User: How does this starting nanobody sit on its target, a Streptomyces chorismate mutase?

Target: MSTETARTTPRPATPGTGEDGESGDATAGATAAARSRIDELDGRIIALVQERRTVSAGIQRARVEAGGRRVELAREMEILDRYRGELGRPGTQLAMTLLALCRGQL

Starting binder: QVQLQESGGGLVQPGGSLRLSCAASGSLSSLKVVGWYRQAPGKQRELVAAIQRSGRTFYADSVKGRFTISRDNAKNTVYLQMNSLKPEDTAVYYCTAARLRGDSEYWGQGTQVTVSS

A model of the two together, with the target as the first chain:
């Protein structure tokens, strides 16, 4: 009866020291995988921003139809405060850009 | 009900200064936040600066270090001091405020700022 006590040591990279491009293949593969993951994350971020734009457009339309304006200072300040609290000062700028995108041209 | 009246806009050379005023017809103490938006031709309206009831201020990165928002509760007026003005600051500037209680918000009619040689 075998048990699952097998130990796997990390395999060292095969020697291939700089004589051709193959010595960088493991690093190139890791970089490519990381870039693929970033691309996936960016796709999700963009999709969420587009969804937020759609929701925001509906809110703005309802406010305008009720006689209000398309933007609401108090609400925008709440959003800016939330992003700053979670992401610091760069988060405030991210939120500013997000709010501008969601206000649209109308 | 609160009415907001902007003043202080005009034509100024690059590097110059202007001070915008936003006079409220009621007490500023009834407002949780007062701010300035601007809109240039063909561009989206953007938040420039805001001052909360607590005194905490906010500035867009594009104006940080050049613009200062402040308030004078005795005069029921909020100011935007604009220094080191650039052509890209050219816009109509709108004062806006939100009531401390309820969902009411108020907007001024806007004041034109033009930065040009």
């Amino acid at each position: 009866m075998s048990t699952e006590t097998a130990r796997t040591t990390p395999r060292p990279a095969t020697p291939g020291t700089g004589e051709d491009g193959e010595s960088g293949d493991a690093t190139a593969g890791a970089t490519a995988a990381a870039r693929s993951r970033i691309d996936e994350l960016d796709g999700r971020i963009i999709a969420l921003v587009q969804e937020r734009r759609t929701v925001s457009a509906g809110i703005q339309r309802a406010r305008v139809e009720a006689g209000g304006r398309r933007v609401e200072l108090a609400r925008e300040m709440e959003i800016l405060d939330r992003y700053r609290g979670e992401l610091g000062r760069p988060g405030t700028q991210l939120a500013m850009t997000l709010l501008a995108l969601c206000r649209g041209q109308l | 009900q609160v009415q907001l009246q902007e003043s202080g806009g005009g034509l100024v050379q690059p590097g110059g200064s202007l001070r915008l005023s936003c006079a409220a017809s009621g007490s500023l103490s009834s407002l949780k936040v007062v701010g300035w938006y601007r809109q240039a031709p063909g561009k989206q309206r953007e938040l420039v600066a805001a001052i909360q009831r607590s005194g905490r201020t906010f500035y867009a990165d594009s104006v940080k270090g050049r613009f200062t928002i402040s308030r004078d509760n005795a005069k029921n007026t909020v100011y935007l001091q604009m220094n080191s003005l650039k052509p890209e600051d050219t816009a109509v500037y709108y004062c806006t405020a939100a009531r401390l209680r309820g969902d009411s918000e108020y907007w001024g009619q806007g004041t034109q700022v033009t930065v040009s040689s």

Reply: All structures and binding outcomes here are computed, not measured. Numbering runs sequentially along each chain, not by an antibody scheme.

The binder lies across a largely helical surface. Its V33, Y37, T96 and A98 gather around target L73 and A74, with E105 against target E72. In CDR2, Q52 and R56 bond to target D81, while F58 covers target M77, L80, T92 and M96. The framework takes part too: Y37 hydrogen-bonds to target E76, and D61 to target Q93.

User: Call the best design so far the template. Is a variant with the binder substitutions L31F, S54D and F58A a poorer binder than the template?

Reply: No, it is predicted to be about equivalent. Positions 31 and 54 make no lasting contact before or after. A58 keeps only target M96, but binder V33 reaches target M77, and the Y59 backbone bonds to target Q93. These gains may offset the missing ring. The template stays.

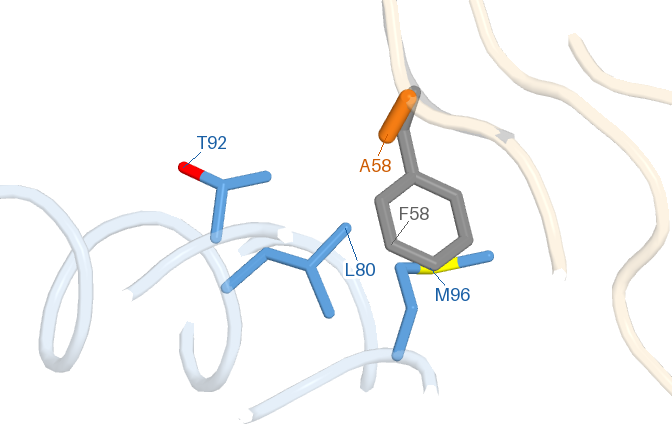
F58A by target L80, T92 and M96, with the old binder laid onto the new pose; old side chains are gray, new ones orange and target residues blue. Here and below, any dashes link polar atoms that lie close in one sampled model; a bond that most other predictions lack is treated as absent in the text.

User: Does the variant with A50M and A98Q bind more tightly?

Reply: No, predicted binding is weaker, so neither is kept. Binder A50 rests on target M77 and A98 on target A74, whereas the variant has no reliable placement. Longer side chains may crowd the helix, though either substitution could be responsible.

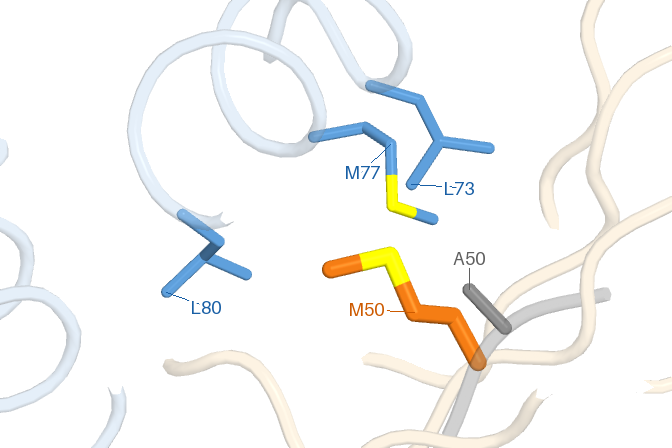
A50M with target L73, M77 and L80.

User: What consequence do F58A, A98V and E105D have?

Reply: Predicted binding becomes stronger, and all three enter the template. In CDR3, V98 adds target L73 to its contact with target A74. D105 hydrogen-bonds to the backbone of both, where E105 only lay against target E72. A shorter carboxylate plausibly suits the exposed backbone amides at the start of this helix. A58 gives up most of the ring's packing, and binder R56 loses its salt bridge to target D81. This step cannot credit any one substitution.

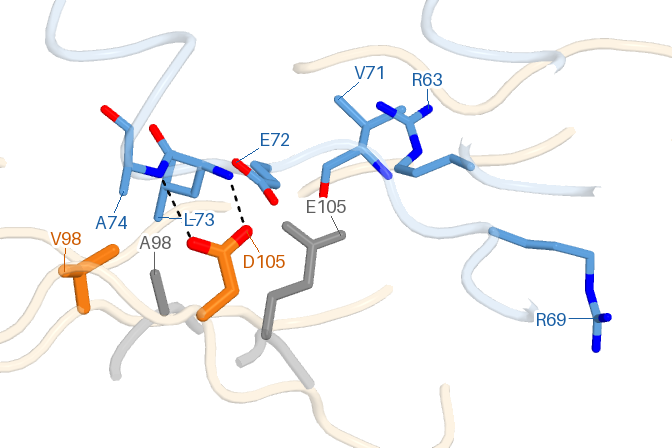
E105D and A98V with target R63, R69 and V71 to A74.

User: Are R56K, Y59F and D105N bad news for binding?

Reply: Yes, predicted binding suffers badly, and the template stands. Binder R56 lies against target R84 and Y59 grazes target M96, but the variant finds no dependable pose. N105 keeps aspartate's shape without its charge, which could weaken the backbone bonds, although the other substitutions cloud that inference.

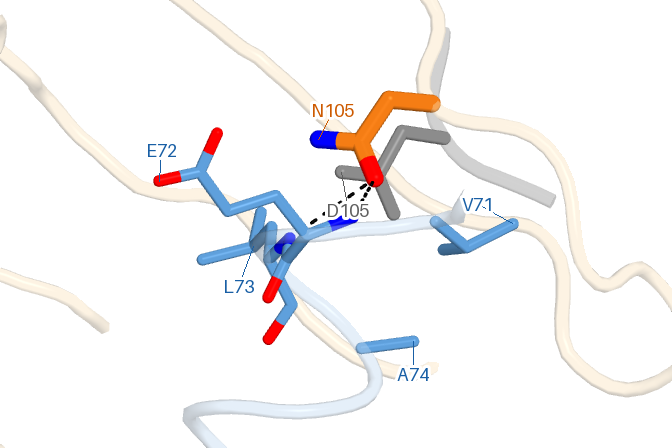
D105N with target V71 to A74.

User: Could G35F boost affinity?

Reply: No, it is predicted to reduce binding sharply and is dropped. Binder G35, at the end of CDR1, just brushes target L73. With phenylalanine there is no convincing complex, perhaps because the leucine needs the space that glycine leaves.

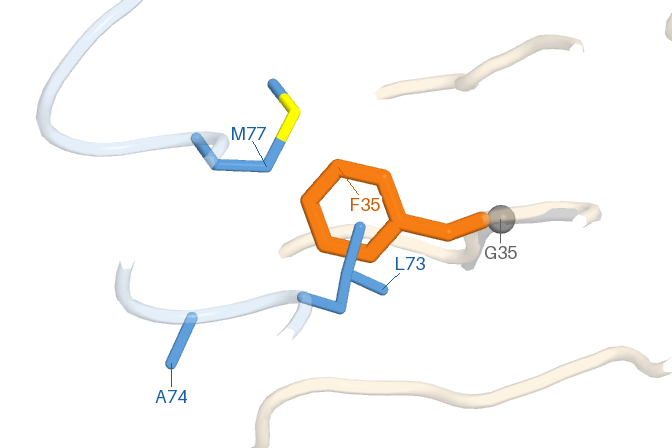
G35F, laid onto the earlier design's pose, with target L73, A74 and M77.

User: How would Q52W and S104Y change the interaction?

Reply: They are predicted to strengthen it, and both join the template. W52 trades glutamine's hydrogen bond to target D81 for wider packing across target M77 and L80, a greasy patch suited to an indole. Y104 lies against target R69, where serine had no lasting contact, and aromatic rings generally pair well with arginine. Binder D105 also reaches target R70. Either ring, or both, may supply the gain.

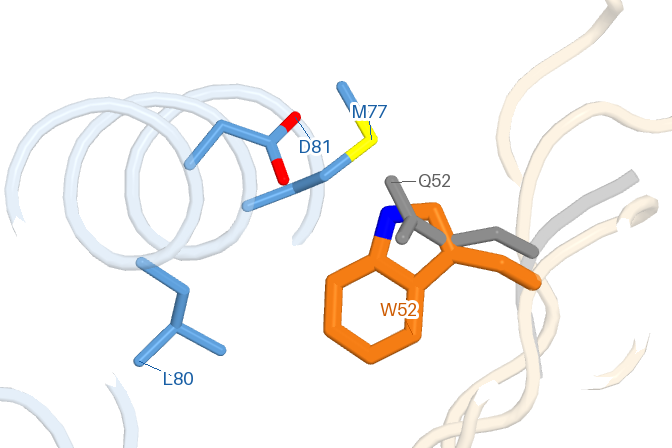
Q52W with target M77, L80 and D81.

User: Is the D105Q variant a poorer binder?

Reply: Yes, far poorer in the prediction, so D105 stays. The aspartate nestles along target R70 to L73, pairs backbone to backbone with target R70, and bonds to the backbone of target E72, L73 and A74. Glutamine yields no trustworthy pose. This isolated substitution suggests that the site needs aspartate's short reach, its charge or both.

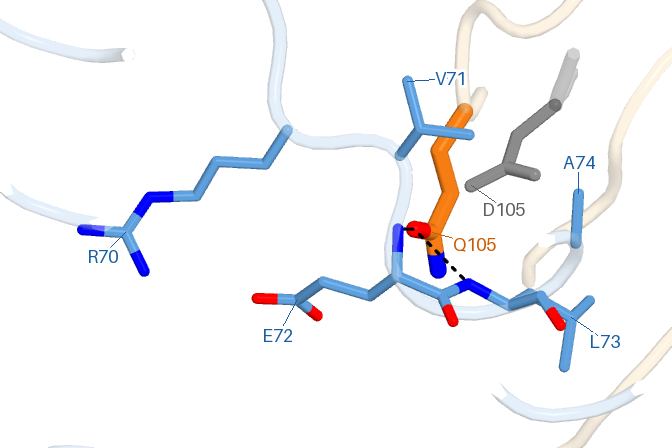
D105Q with target R70 to A74.

User: Does reverting with A58F and Y104S give tighter binding?

Reply: No, predicted binding is much weaker, and the template is unchanged. F58 regains target L80 and T92, but binder W52 loses target L80, and Y59 loses its backbone bond to target Q93. S104 also gives up target R69. The rings at 52 and 58 may compete for space, though the loss of tyrosine could matter as much.

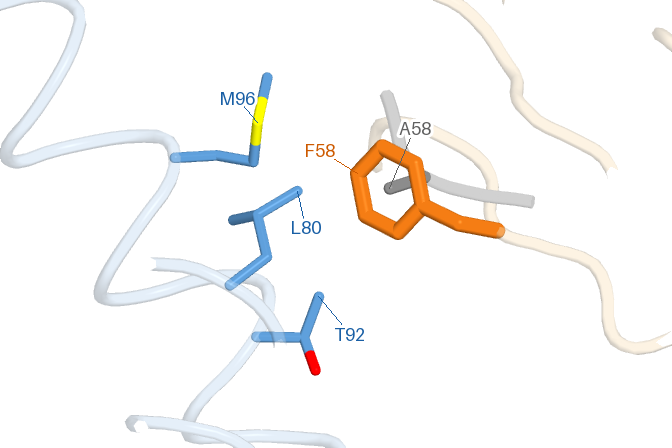
A58F with target L80, T92 and M96.

User: What consequence do G35L, Y59F and D105E have?

Reply: Predicted binding becomes far weaker, with no credible pose, so none is kept. L35 adds bulk beside target L73, and E105 may overshoot the backbone that aspartate binds. Binder Y59 holds target Q93 through its main chain, which phenylalanine shares, making it a less obvious suspect.

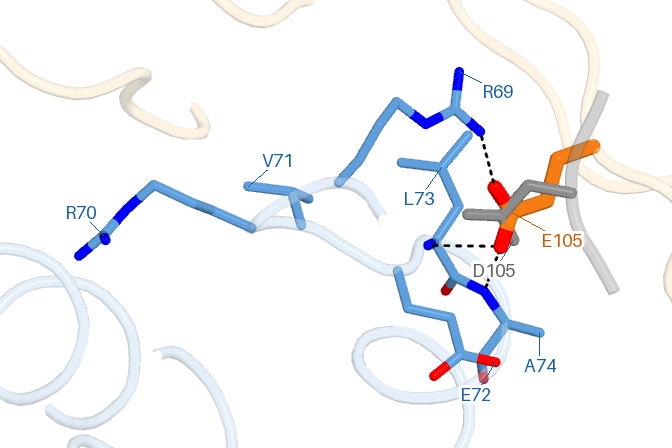
D105E with target R69 to A74.

User: Is T96I bad news?

Reply: Yes, predicted binding suffers, and threonine stays. At the base of CDR3, I96 presses on target L73, which threonine only skims, while binder K32 loses target M77. Extra bulk might shift the binder, but the contacts do not clearly explain the decline.

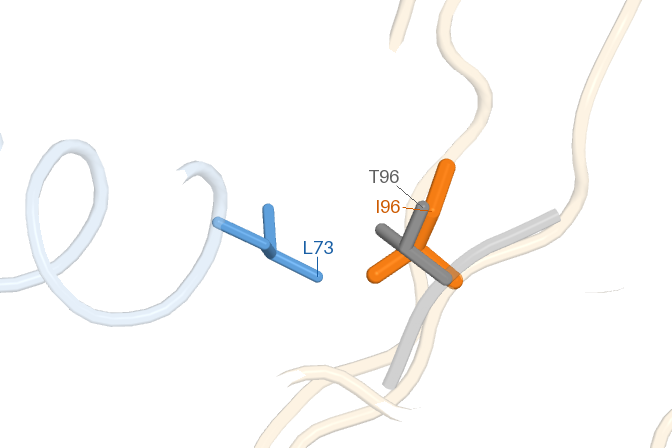
T96I with target L73.

User: Could D105W boost affinity?

Reply: No, a steep drop is predicted, and it is discarded. No reliable pose remains. An indole cannot accept the hydrogen bonds that aspartate takes from the target backbone, and it is probably too large for that niche.

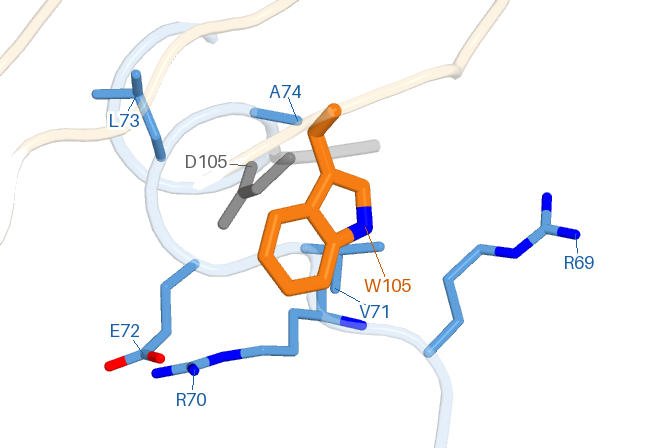
D105W, laid onto the earlier design's pose, with target R69 to A74.

User: How would V33D change the interaction?

Reply: It is predicted to strengthen it, giving a new template. In CDR1, valine touches target L73 and M77, while aspartate keeps only M77. Binder A50 picks up target M77 as K32 loses it, and W52 settles against target D81. D33 shows no salt bridge or hydrogen bond to the target, so a small repositioning is possible, but the cause is unclear.

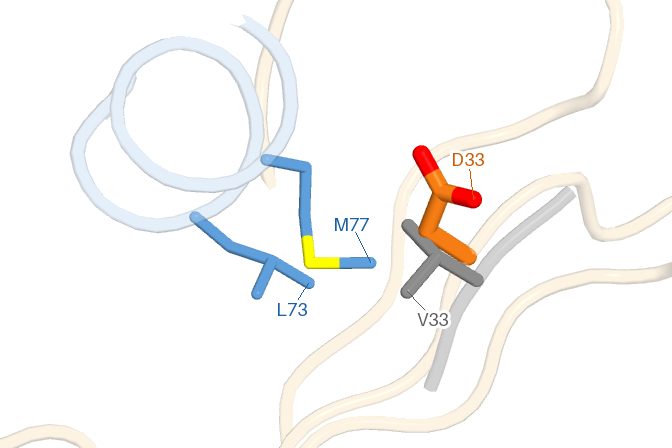
V33D with target L73 and M77.

User: Is the A58W variant a poorer binder?

Reply: Yes, it is predicted to be poorer, so alanine stays. W58 adds target L80 and T92 to alanine's contact with target M96. However, binder Q44, E46 and D61 lose contacts with target G104, R103 and T97, respectively. A large ring here may gain local packing at the expense of the framework's fit.

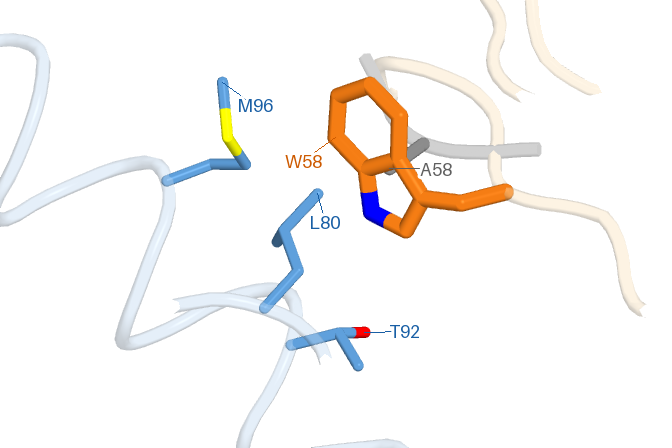
A58W with target L80, T92 and M96.

User: Does R56P bind more tightly?

Reply: No, predicted binding is essentially unchanged, and the template keeps R56. By now that arginine has regained its salt bridge to target D81, but it also sits near the positive target R84. Proline removes both the attraction and the repulsion while still touching target R84, so the effects may cancel.

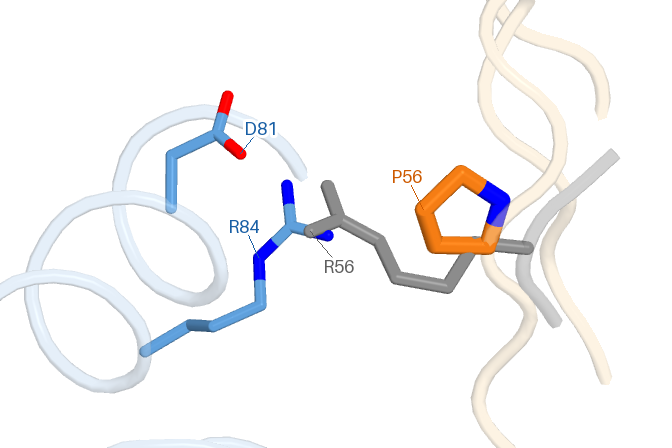
R56P with target D81 and R84.

User: What consequence do G35D, R56E and D105E have?

Reply: Predicted binding becomes much weaker, and all are dropped. Without a dependable pose, the reasons are guesses. D35 puts a charge by the nonpolar target L73, E56 could repel target D81, and E105 lengthens the side chain that grips the target backbone.

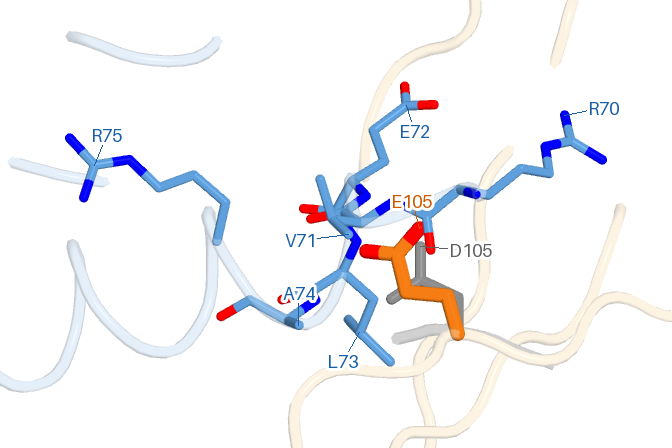
D105E, laid onto the earlier design's pose, with target R70 to R75.

User: Is G35S bad news?

Reply: Yes, predicted binding falls steeply, so glycine stays. Even this small side chain leaves no convincing complex. As with phenylalanine, there may be no room beside target L73, or the binder's backbone may need glycine here.

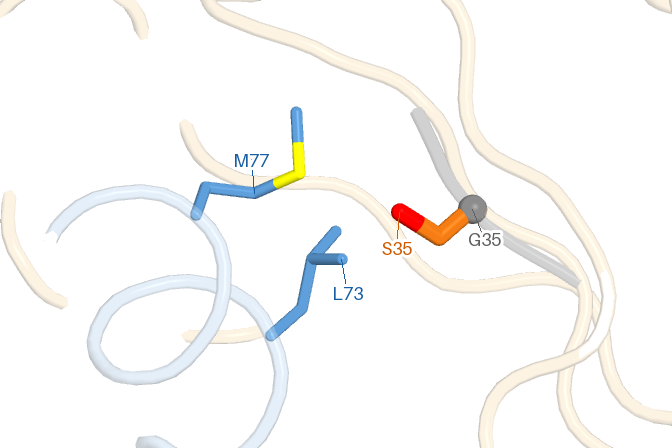
G35S, laid onto the earlier design's pose, with target L73 and M77.

User: Could Y59W, D103M and D105W boost affinity?

Reply: No, they are predicted to reduce it greatly, and none is adopted. Binder Y59 bonds to target Q93 through its backbone and D103 grazes target V71 and A74, but the variant cannot be placed reliably. D105W alone had that effect earlier, so little is learned about the other two.

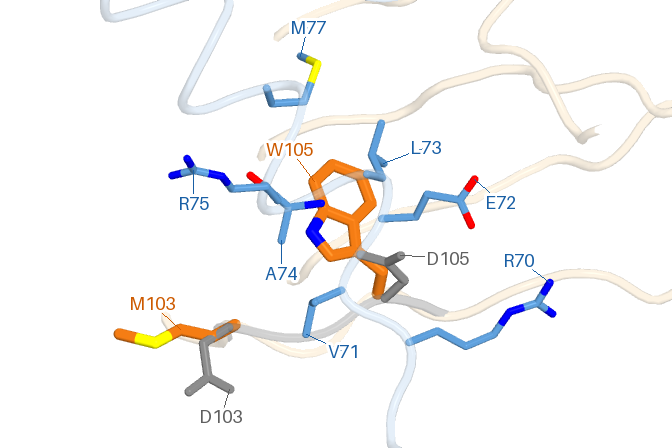
D105W and D103M, laid onto the earlier design's pose, with target R70 to R75 and M77.

User: How would Y104W change the interaction?

Reply: Little change is predicted, and tyrosine stays. Both rings lie against target R69, suggesting that either aromatic face serves and that the hydroxyl is dispensable.

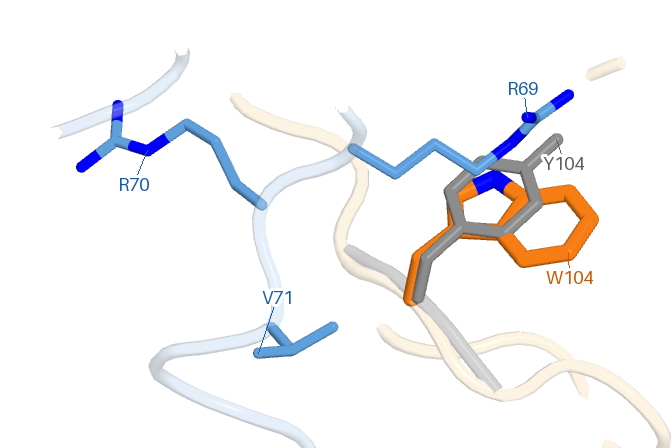
Y104W with target R69, R70 and V71.

User: Is the variant with G35W and D105M a poorer binder?

Reply: Yes, it is predicted to be far poorer, with no credible pose, and the template holds. W35 probably crowds target L73, and methionine cannot reproduce aspartate's bonds to the target backbone. Either could be enough.

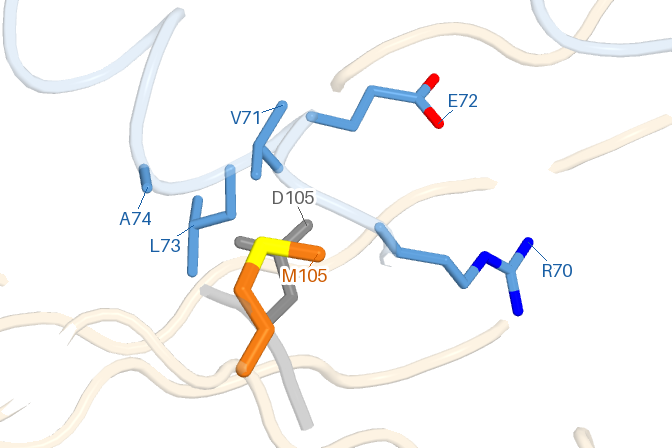
D105M, laid onto the earlier design's pose, with target R70 to A74.

User: Which design comes out best overall?

Reply: The template from the V33D step, which also carries Q52W, F58A, A98V, S104Y and E105D. It is predicted to bind far better than the start, although confidence in its interface is only moderate.

Final binder: QVQLQESGGGLVQPGGSLRLSCAASGSLSSLKDVGWYRQAPGKQRELVAAIWRSGRTAYADSVKGRFTISRDNAKNTVYLQMNSLKPEDTAVYYCTAVRLRGDYDYWGQGTQVTVSS

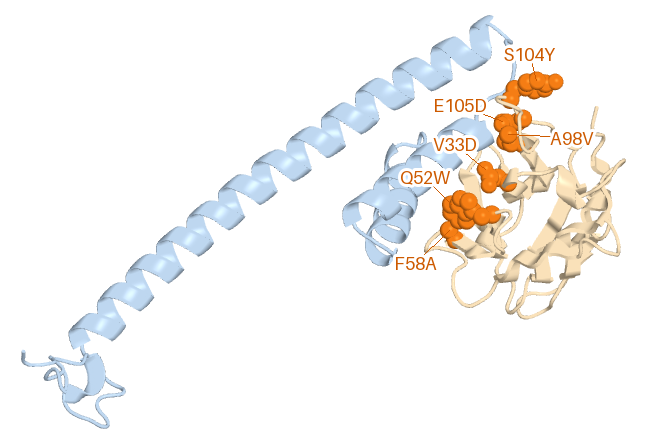
The whole final complex, with the target pale blue, the binder pale orange and side chains that differ from the start as orange spheres.

User: What does this target want from a binder?

Reply: The predictions favor aspartate at binder position 105, bonding to the backbone of target E72 to A74, and glycine at 35 beside target L73. Around that leucine they favor modest side chains, T96 and V98. They also favor D33 by target M77, for reasons that remain unclear.

The best model has tryptophan at 52 across target M77, L80 and D81, flanked by alanines at 50 and 58, and an aromatic at 104 against target R69. The separate contributions of W52, V98 and Y104 are untested. The framework completes the interface, with Y37 bonding to target E76, R45 to target E72, and D61 and K64 to target Q93. Position 56 accepts proline as well as arginine.

The predictions argue against replacing G35 or D105, enlarging T96 to isoleucine, or putting a large ring at 58 alongside W52. At 58 and 96, more local contact comes with weaker predicted binding.